Designing a minibinder against a DUF1934 protein

The target is a DUF1934 domain-containing protein from Lactobacillales.

Target sequence: MKLTIETVLSQGGETMKQRMLADATRLRKDSGFVLSYVEEETNTRVKIEVNTTEATPQVTLHRQGDVRSQMDFHHTKATKGIYELGAGRQMHFEIRTKQVHLEETEEMVLLVLEYQLFQQKQLITSSLVTFQLQIKENV

Starting binder sequence: MSASQERFIKKLVKIFAKIVFNVFNDDDDEDFEDAFEDDDLDDDELDEILEITKKVVIHPLGSLRYIKYIAKVLRKLRK

Here is the predicted structure of the unmutated complex.
Amino acid sequence: MKLTIETVLSQGGETMKQRMLADATRLRKDSGFVLSYVEEETNTRVKIEVNTTEATPQVTLHRQGDVRSQMDFHHTKATKGIYELGAGRQMHFEIRTKQVHLEETEEMVLLVLEYQLFQQKQLITSSLVTFQLQIKENV
Amino acid sequence: MSASQERFIKKLVKIFAKIVFNVFNDDDDEDFEDAFEDDDLDDDELDEILEITKKVVIHPLGSLRYIKYIAKVLRKLRK
């Protein structure tokens, strides 16, 4: 399945936009679904767990490669981003999620994450990320 | 890539390099730029910090197309 990832990244009042394409799979679960794809240049496996048991989806993003990370997204609570840097070293961020939007049809999945990363109460970056999975090729 | 995009990525790389450096040294608000300019850092430790910084910065950028420029910025910071 074709996954399109669009990111609008902001820092210090400046913005950068970009787009990535990946080949992804979707695993359905009773509680929602998992999207999986590989970031080729870093050889990093990405898994996006989407829990749909409540009115607003809860999202966990895992990256497993040379640098491992987990980012939790919750609409109403501050959550953590943890990067495992090796040798027992961890880098921690506070994640404040402004939006989690999920739209599912027979043809596509649209997931929108808008969030901010904080460290020591300082805003590091703001991100608006759109994941669009095409389930069925052109009808 | 535009001059404004290069400036953005350079600033982002410096921010994340400082964060990674502080994790390795566990010293709050040490003079990160001074440590880079002096030969006080172990070359192997500096190389590790910069390699990790490259991998971490790619995450918020959401794209691999900038990895060569990120590596270039990191090599400049090493000097």

All structures and outcomes here are computed predictions, and none has been tested in the lab.

1. What does F8R/K55R, one mutation in each of the binder's first two helices, do to the starting design? Result: The predicted effect is strongly negative, and the start remains the incumbent, the best design so far. F8 lies across target L9, S10, Q11, E14, T15 and M16, while K55 forms a salt bridge with target D66. The mutant cannot be placed on the target with confidence. K55R preserves a charge, whereas F8R trades a broadly packed ring for a flexible, charged chain, making it the likelier culprit.

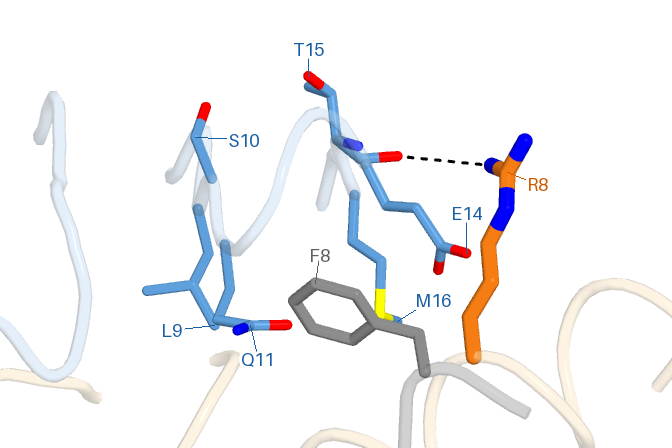
F8R beside target L9, Q11, E14 and M16, with the old side chain gray, the new one orange and target residues blue. These views use one predicted model apiece and draw its polar contacts as dashes; the text follows the consensus of the predictions, so the two can differ.

2. How does Q5E/S63T, in helix 1 and the loop after helix 2, compare? Result: It is predicted to be tolerated, with no real gain, and is not kept. Glutamate, similar in shape to glutamine, rests on target M16 as before. Threonine adds a methyl group but, like serine, only grazes target Q18.

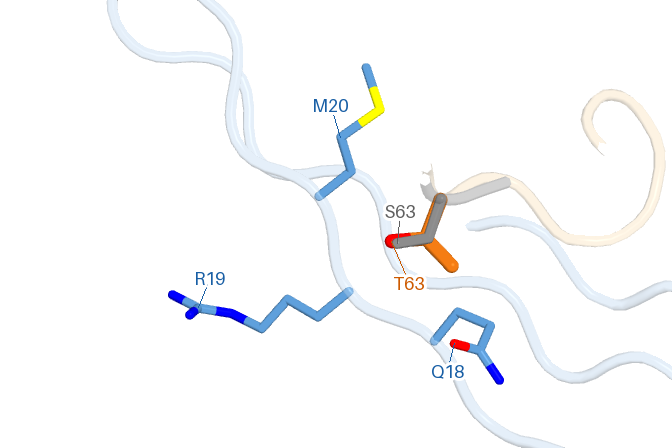
S63T with target Q18, R19 and M20.

3. What about F16N in helix 1 together with I52V in helix 2? Result: This design is expected to reduce affinity sharply and is dropped. In the incumbent, F16 packs against target F93 and I124, and I52 against target L85. The mutant has no reliable modelled position. Small, polar asparagine is probably a poor partner for that hydrophobic patch, though the shorter valine may also contribute.

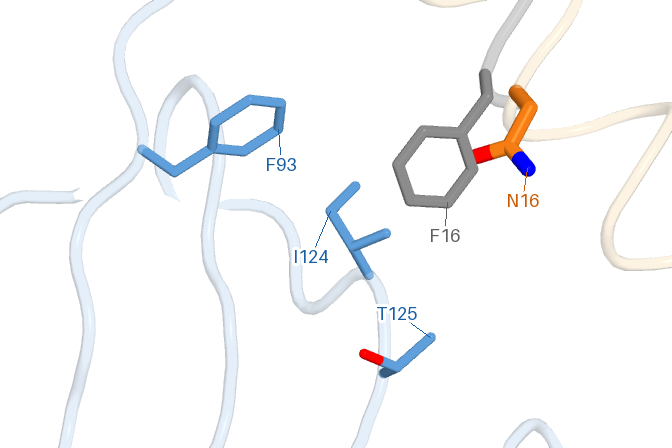
F16N with target F93, I124 and T125.

4. What happens with the neighbouring loop mutations S63T/L64N? Result: The pair is predicted to be advantageous and becomes the incumbent. L64 merely packed against target E41. Now N64 hydrogen bonds to that residue's backbone, and T63 also hydrogen bonds to E41. Binder H59 gains a hydrogen bond to target S69, while K55 loses its salt bridge. Polar groups plausibly suit this acidic spot better than leucine does. S63T made no difference in design 2, so the gain may come from L64N or from the two working together.

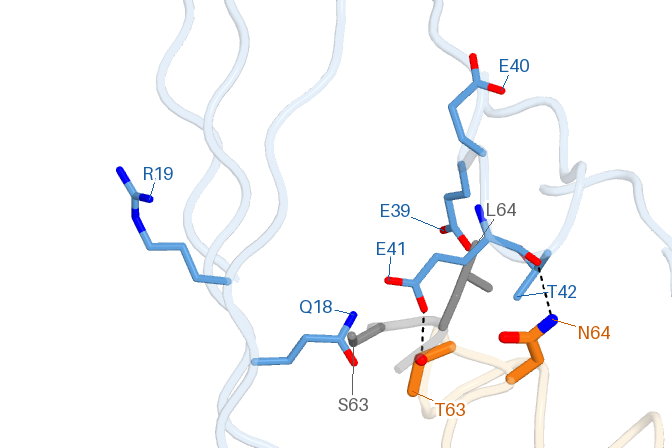
S63T/L64N with target Q18, E39, E40, E41 and T42.

5. Does Q5E/E48I, in helices 1 and 2, change the picture? Result: It is expected to enhance affinity, and both mutations are carried forward. E5 keeps the contact with target M16. E48 had a salt bridge with target R89, yet I48 makes no lasting target contact. Elsewhere, binder K11 hydrogen bonds to the backbone of target G12, and V23 regains packing on target L85. The mutated residues' own contacts do not explain the gain. Q5E's showing in design 2 points tentatively toward E48I.

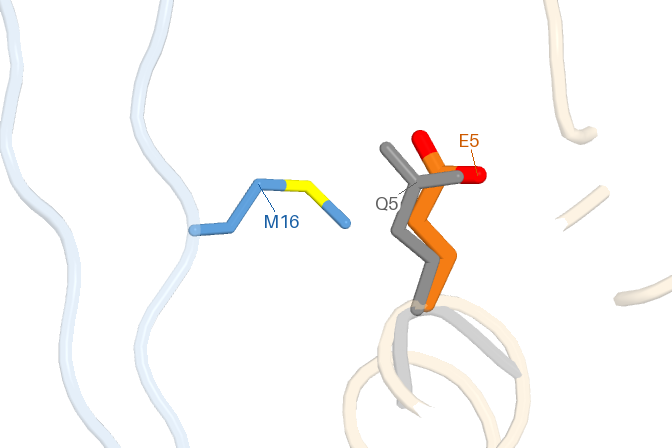
Q5E with target M16.

6. How does the binder take F8L/G62L, which puts leucine in both helix 1 and the loop? Result: The pair is predicted to be severely damaging and is set aside. L8 retains target E14, T15 and M16 but loses L9, S10 and Q11. G62 sat lightly against target E39, E41, T42 and R63, among others, whereas L62 only brushes target T7. Binder H59 also loses its backbone hydrogen bond to target R63. Leucine seems to cover too little at position 8 and may be too bulky at 62.

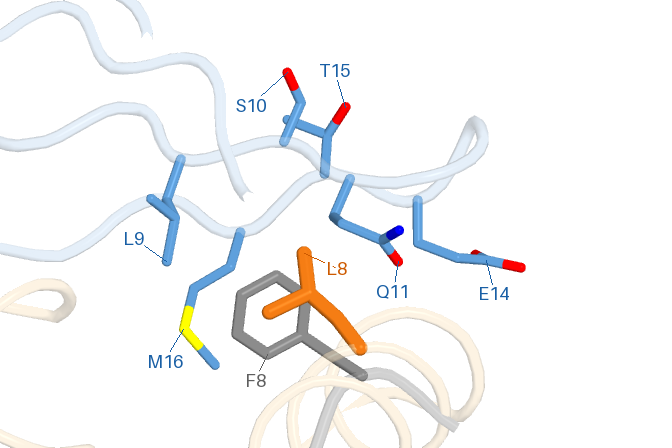
F8L with target L9, S10, Q11, E14, T15 and M16.

7. And R7E in helix 1 with I52A in helix 2? Result: The predicted effect is negative, so the incumbent stays. R7 loses its salt bridge with target E14, as one would expect when an acid faces another acid. Alanine cannot reach target L85 as I52 did, although binder F24 picks up that contact. Either loss could account for the decline.

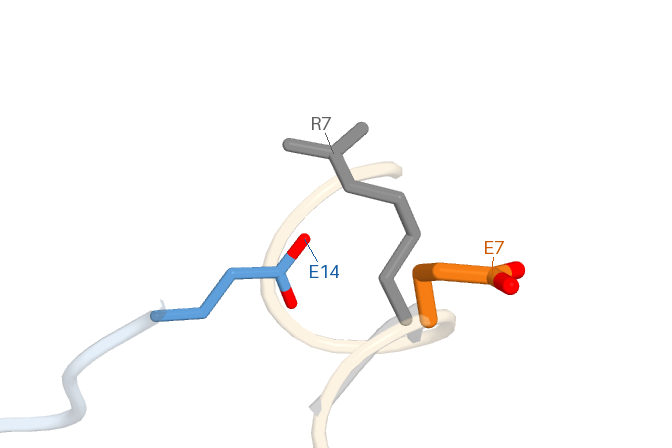
R7E with target E14.

8. What comes of P60H/R65K, near the end of helix 2 and in the following loop? Result: This design is superior by the score and takes over as the incumbent. P60 only skimmed target L9, R63 and Y83. Histidine, longer and polar, hydrogen bonds to target Y83 and T125, both of which carry hydroxyl groups. Binder F16 adds packing on target Y83, and S4 bonds to target E14, while a few other contacts lapse. K65 stays as marginal to target E41 as arginine was, so H60 is the likelier, though unproven, source of the gain.

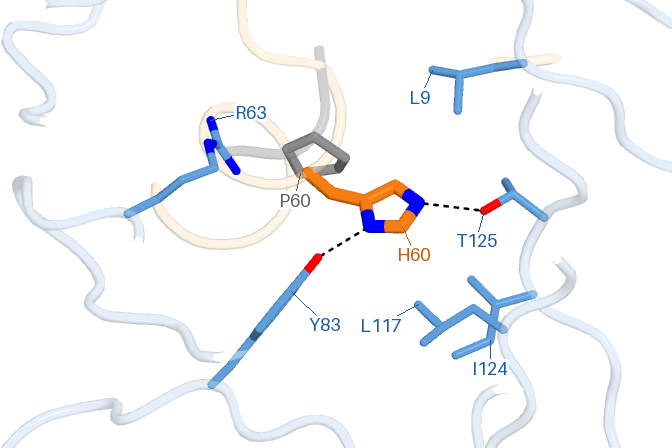
P60H with target L9, R63, Y83 and T125.

9. Does A3E/V56A, in helices 1 and 2, make a difference? Result: Predicted affinity is essentially unchanged, and the incumbent stands. Position 3 stays clear of the target either way. V56 packed on target Y83 and M91, which the smaller alanine hardly reaches. Binder F16 loses target F93, but new packing by H60 on target Y83 and V23 on target Q90 may compensate.

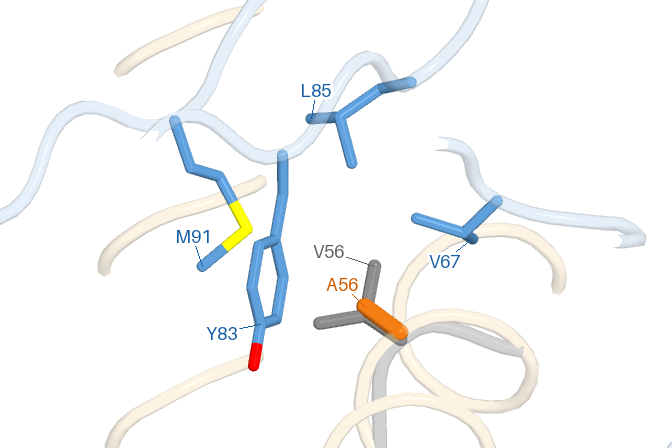
V56A with target V67, Y83, L85 and M91.

10. What is the effect of D43E in helix 2 with G62S in the loop? Result: It is predicted to be neutral, and neither mutation is kept. Neither acid at position 43 holds a target contact. Serine's hydroxyl turns glycine's light touch on target R63 into a hydrogen bond. Meanwhile binder V23 loses its backbone hydrogen bond to target R89, perhaps cancelling any benefit.

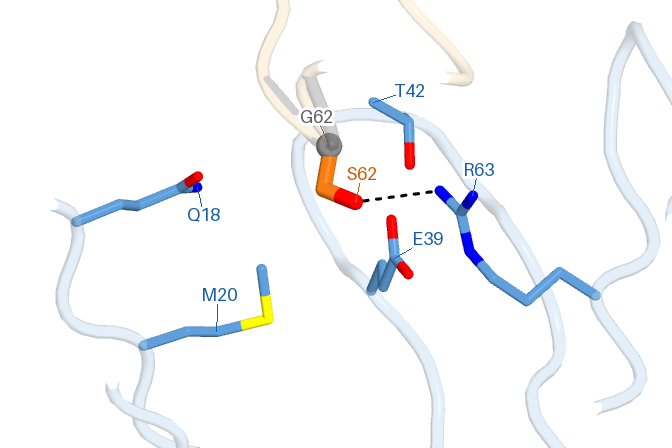
G62S with target Q18, E39, T42 and R63.

11. Suppose G62S is paired with I15D in helix 1? Result: The design is predicted to be tolerated but does not displace the incumbent. D15 gives up isoleucine's packing on target I124 and hydrogen bonds to target Q11 instead. S62 bonds to target R63 and, through its backbone, to target Q18. Position 15 seems to lie where hydrophobic and polar surfaces meet, so either kind of side chain finds a partner.

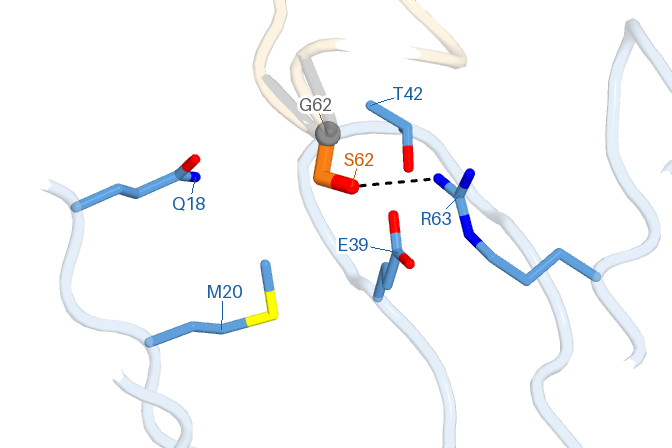
G62S with target Q18, M20, E39 and R63.

12. How does F8L fare alongside L61Y, at the end of helix 2? Result: The combination is expected to reduce affinity and is discarded. L8 loses target L9 and S10. Y61 reaches target L9 and keeps M16, but lacks L61's backbone hydrogen bond to target Q18. The decline is milder than in design 6, although both the partner mutation and the incumbent differ. The shared loss of coverage again suggests that leucine is an incomplete substitute for F8.

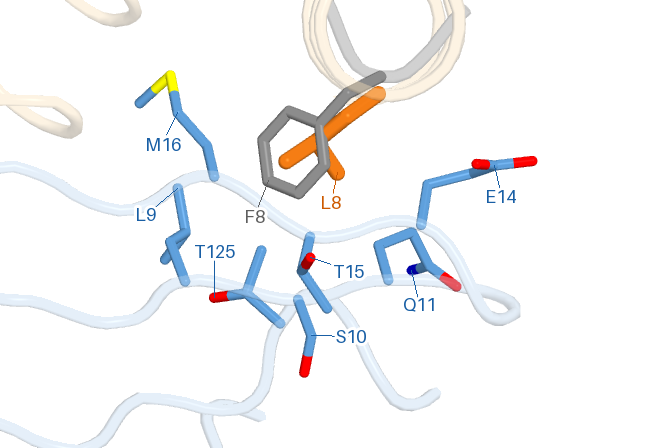
F8L with target L9, S10, Q11, E14 and M16.

13. What about larger aromatic side chains in helix 1, with F8W/L12Y? Result: The design is inferior by the score, and the incumbent holds. W8 hydrogen bonds to the backbone of target E14 but loses target S10 and Q11. Where L12 made only glancing contacts, Y12 packs on target Q11 and T125 and hydrogen bonds to the latter. However, binder S4, I9 and F16 lose contacts with target E14, M16 and Y83, respectively. Two bulky rings a turn apart may shift the helix.

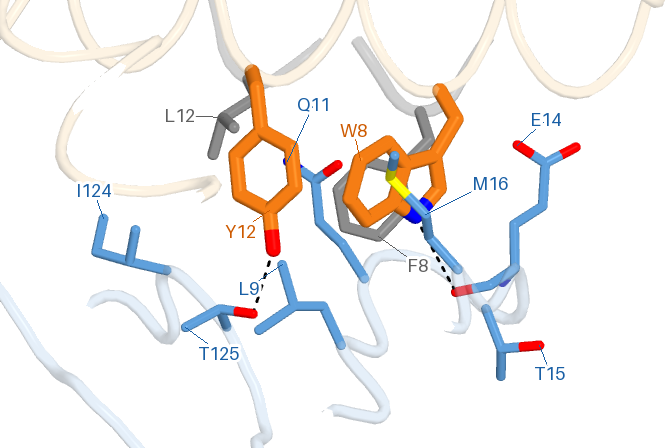
F8W/L12Y with target L9, Q11, E14, M16 and T125.

14. What happens when V56A and G62S meet in one design? Result: The predicted effect is negligible, so nothing is carried forward. A56 again retreats from target Y83 and M91, while S62 hydrogen bonds to target R63 and Q18. Binder F16 loses target F93 and I124, and H60 adds packing on target Y83. As in design 9, contacts appear to be redistributed at little net cost.

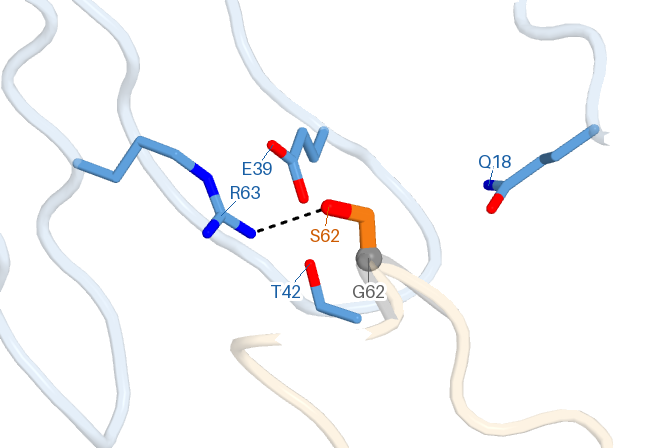
G62S with target Q18, E39, T42 and R63.

15. Does I9V in helix 1, combined with G62S, matter? Result: No appreciable change in affinity is expected, and the incumbent remains. Valine, one carbon shorter, loosens the packing on target M16. S62 bonds to target R63, while neighbouring T63 loses its packing on target Q18. Across its different partners, G62S reliably adds a hydrogen bond without improving the prediction.

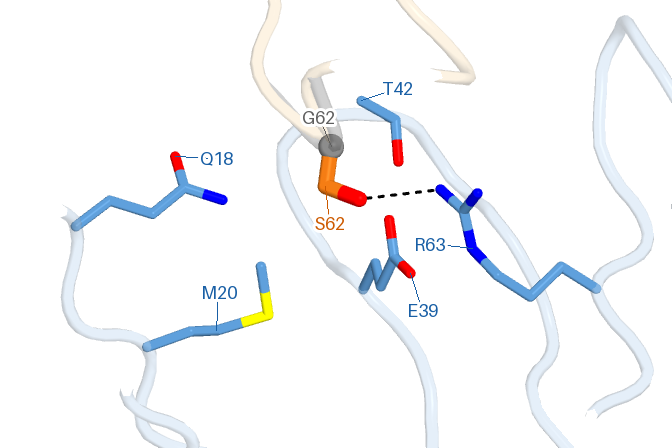
G62S with target Q18, M20, T42 and R63.

16. How does I15D do with I67K in helix 3? Result: It scores about level with the incumbent and is not adopted. D15 once more exchanges packing on target I124 for a hydrogen bond to target Q11, which supports the idea of a permissive position. Neither isoleucine nor lysine at 67 makes a stable target contact.

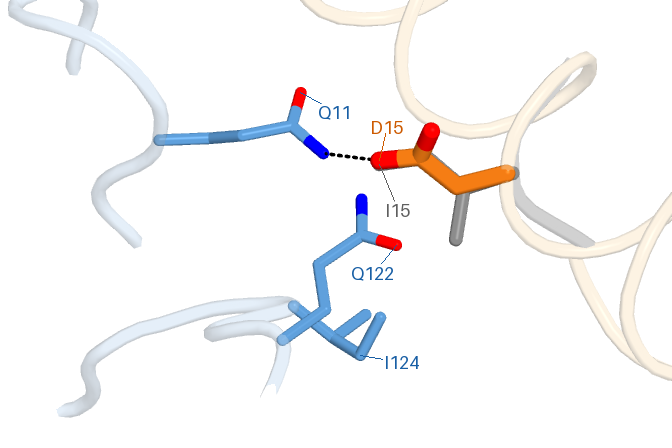
I15D with target Q11, Q122 and I124.

The best design overall is design 8, which carries Q5E/E48I/P60H/S63T/L64N/R65K. It is predicted to be far superior to the start, with a confidently modelled interface.

Final binder sequence: MSASEERFIKKLVKIFAKIVFNVFNDDDDEDFEDAFEDDDLDDDELDIILEITKKVVIHHLGTNKYIKYIAKVLRKLRK

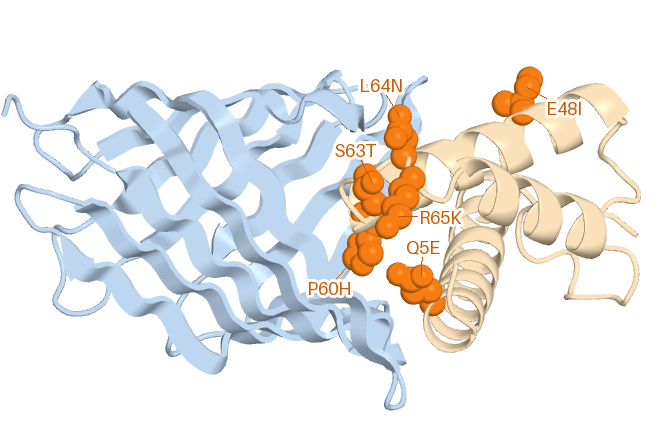
The final complex, with the target pale blue, the binder pale orange and side chains that differ from the start as orange spheres.

What does this target want from a binder? Since mutations always came in pairs, preferences at single positions are inferences. In helix 1, the predictions favor phenylalanine at 8, spread over the target's L9 to M16 stretch, and at 16, against target Y83, M91, F93 and I124. Hydrophobic I19 and V20 add packing on target M91, and R7 complements target E14. In helix 2, I52 covers target L85.

Around the end of helix 2, the predictions favor hydrogen bonding: H59 to target R63 and S69, H60 to target Y83 and T125, the L61 backbone to target Q18, and T63 and N64 to target E41. Position 48 can do without its salt bridge, and there is room for valine at 9, aspartate at 15, alanine at 56 and serine at 62.

The changes to avoid are those found in designs with poorer predictions: arginine, leucine or tryptophan at 8, asparagine at 16, an acid at 7, a smaller side chain at 52, and added bulk at 12, 61 or 62.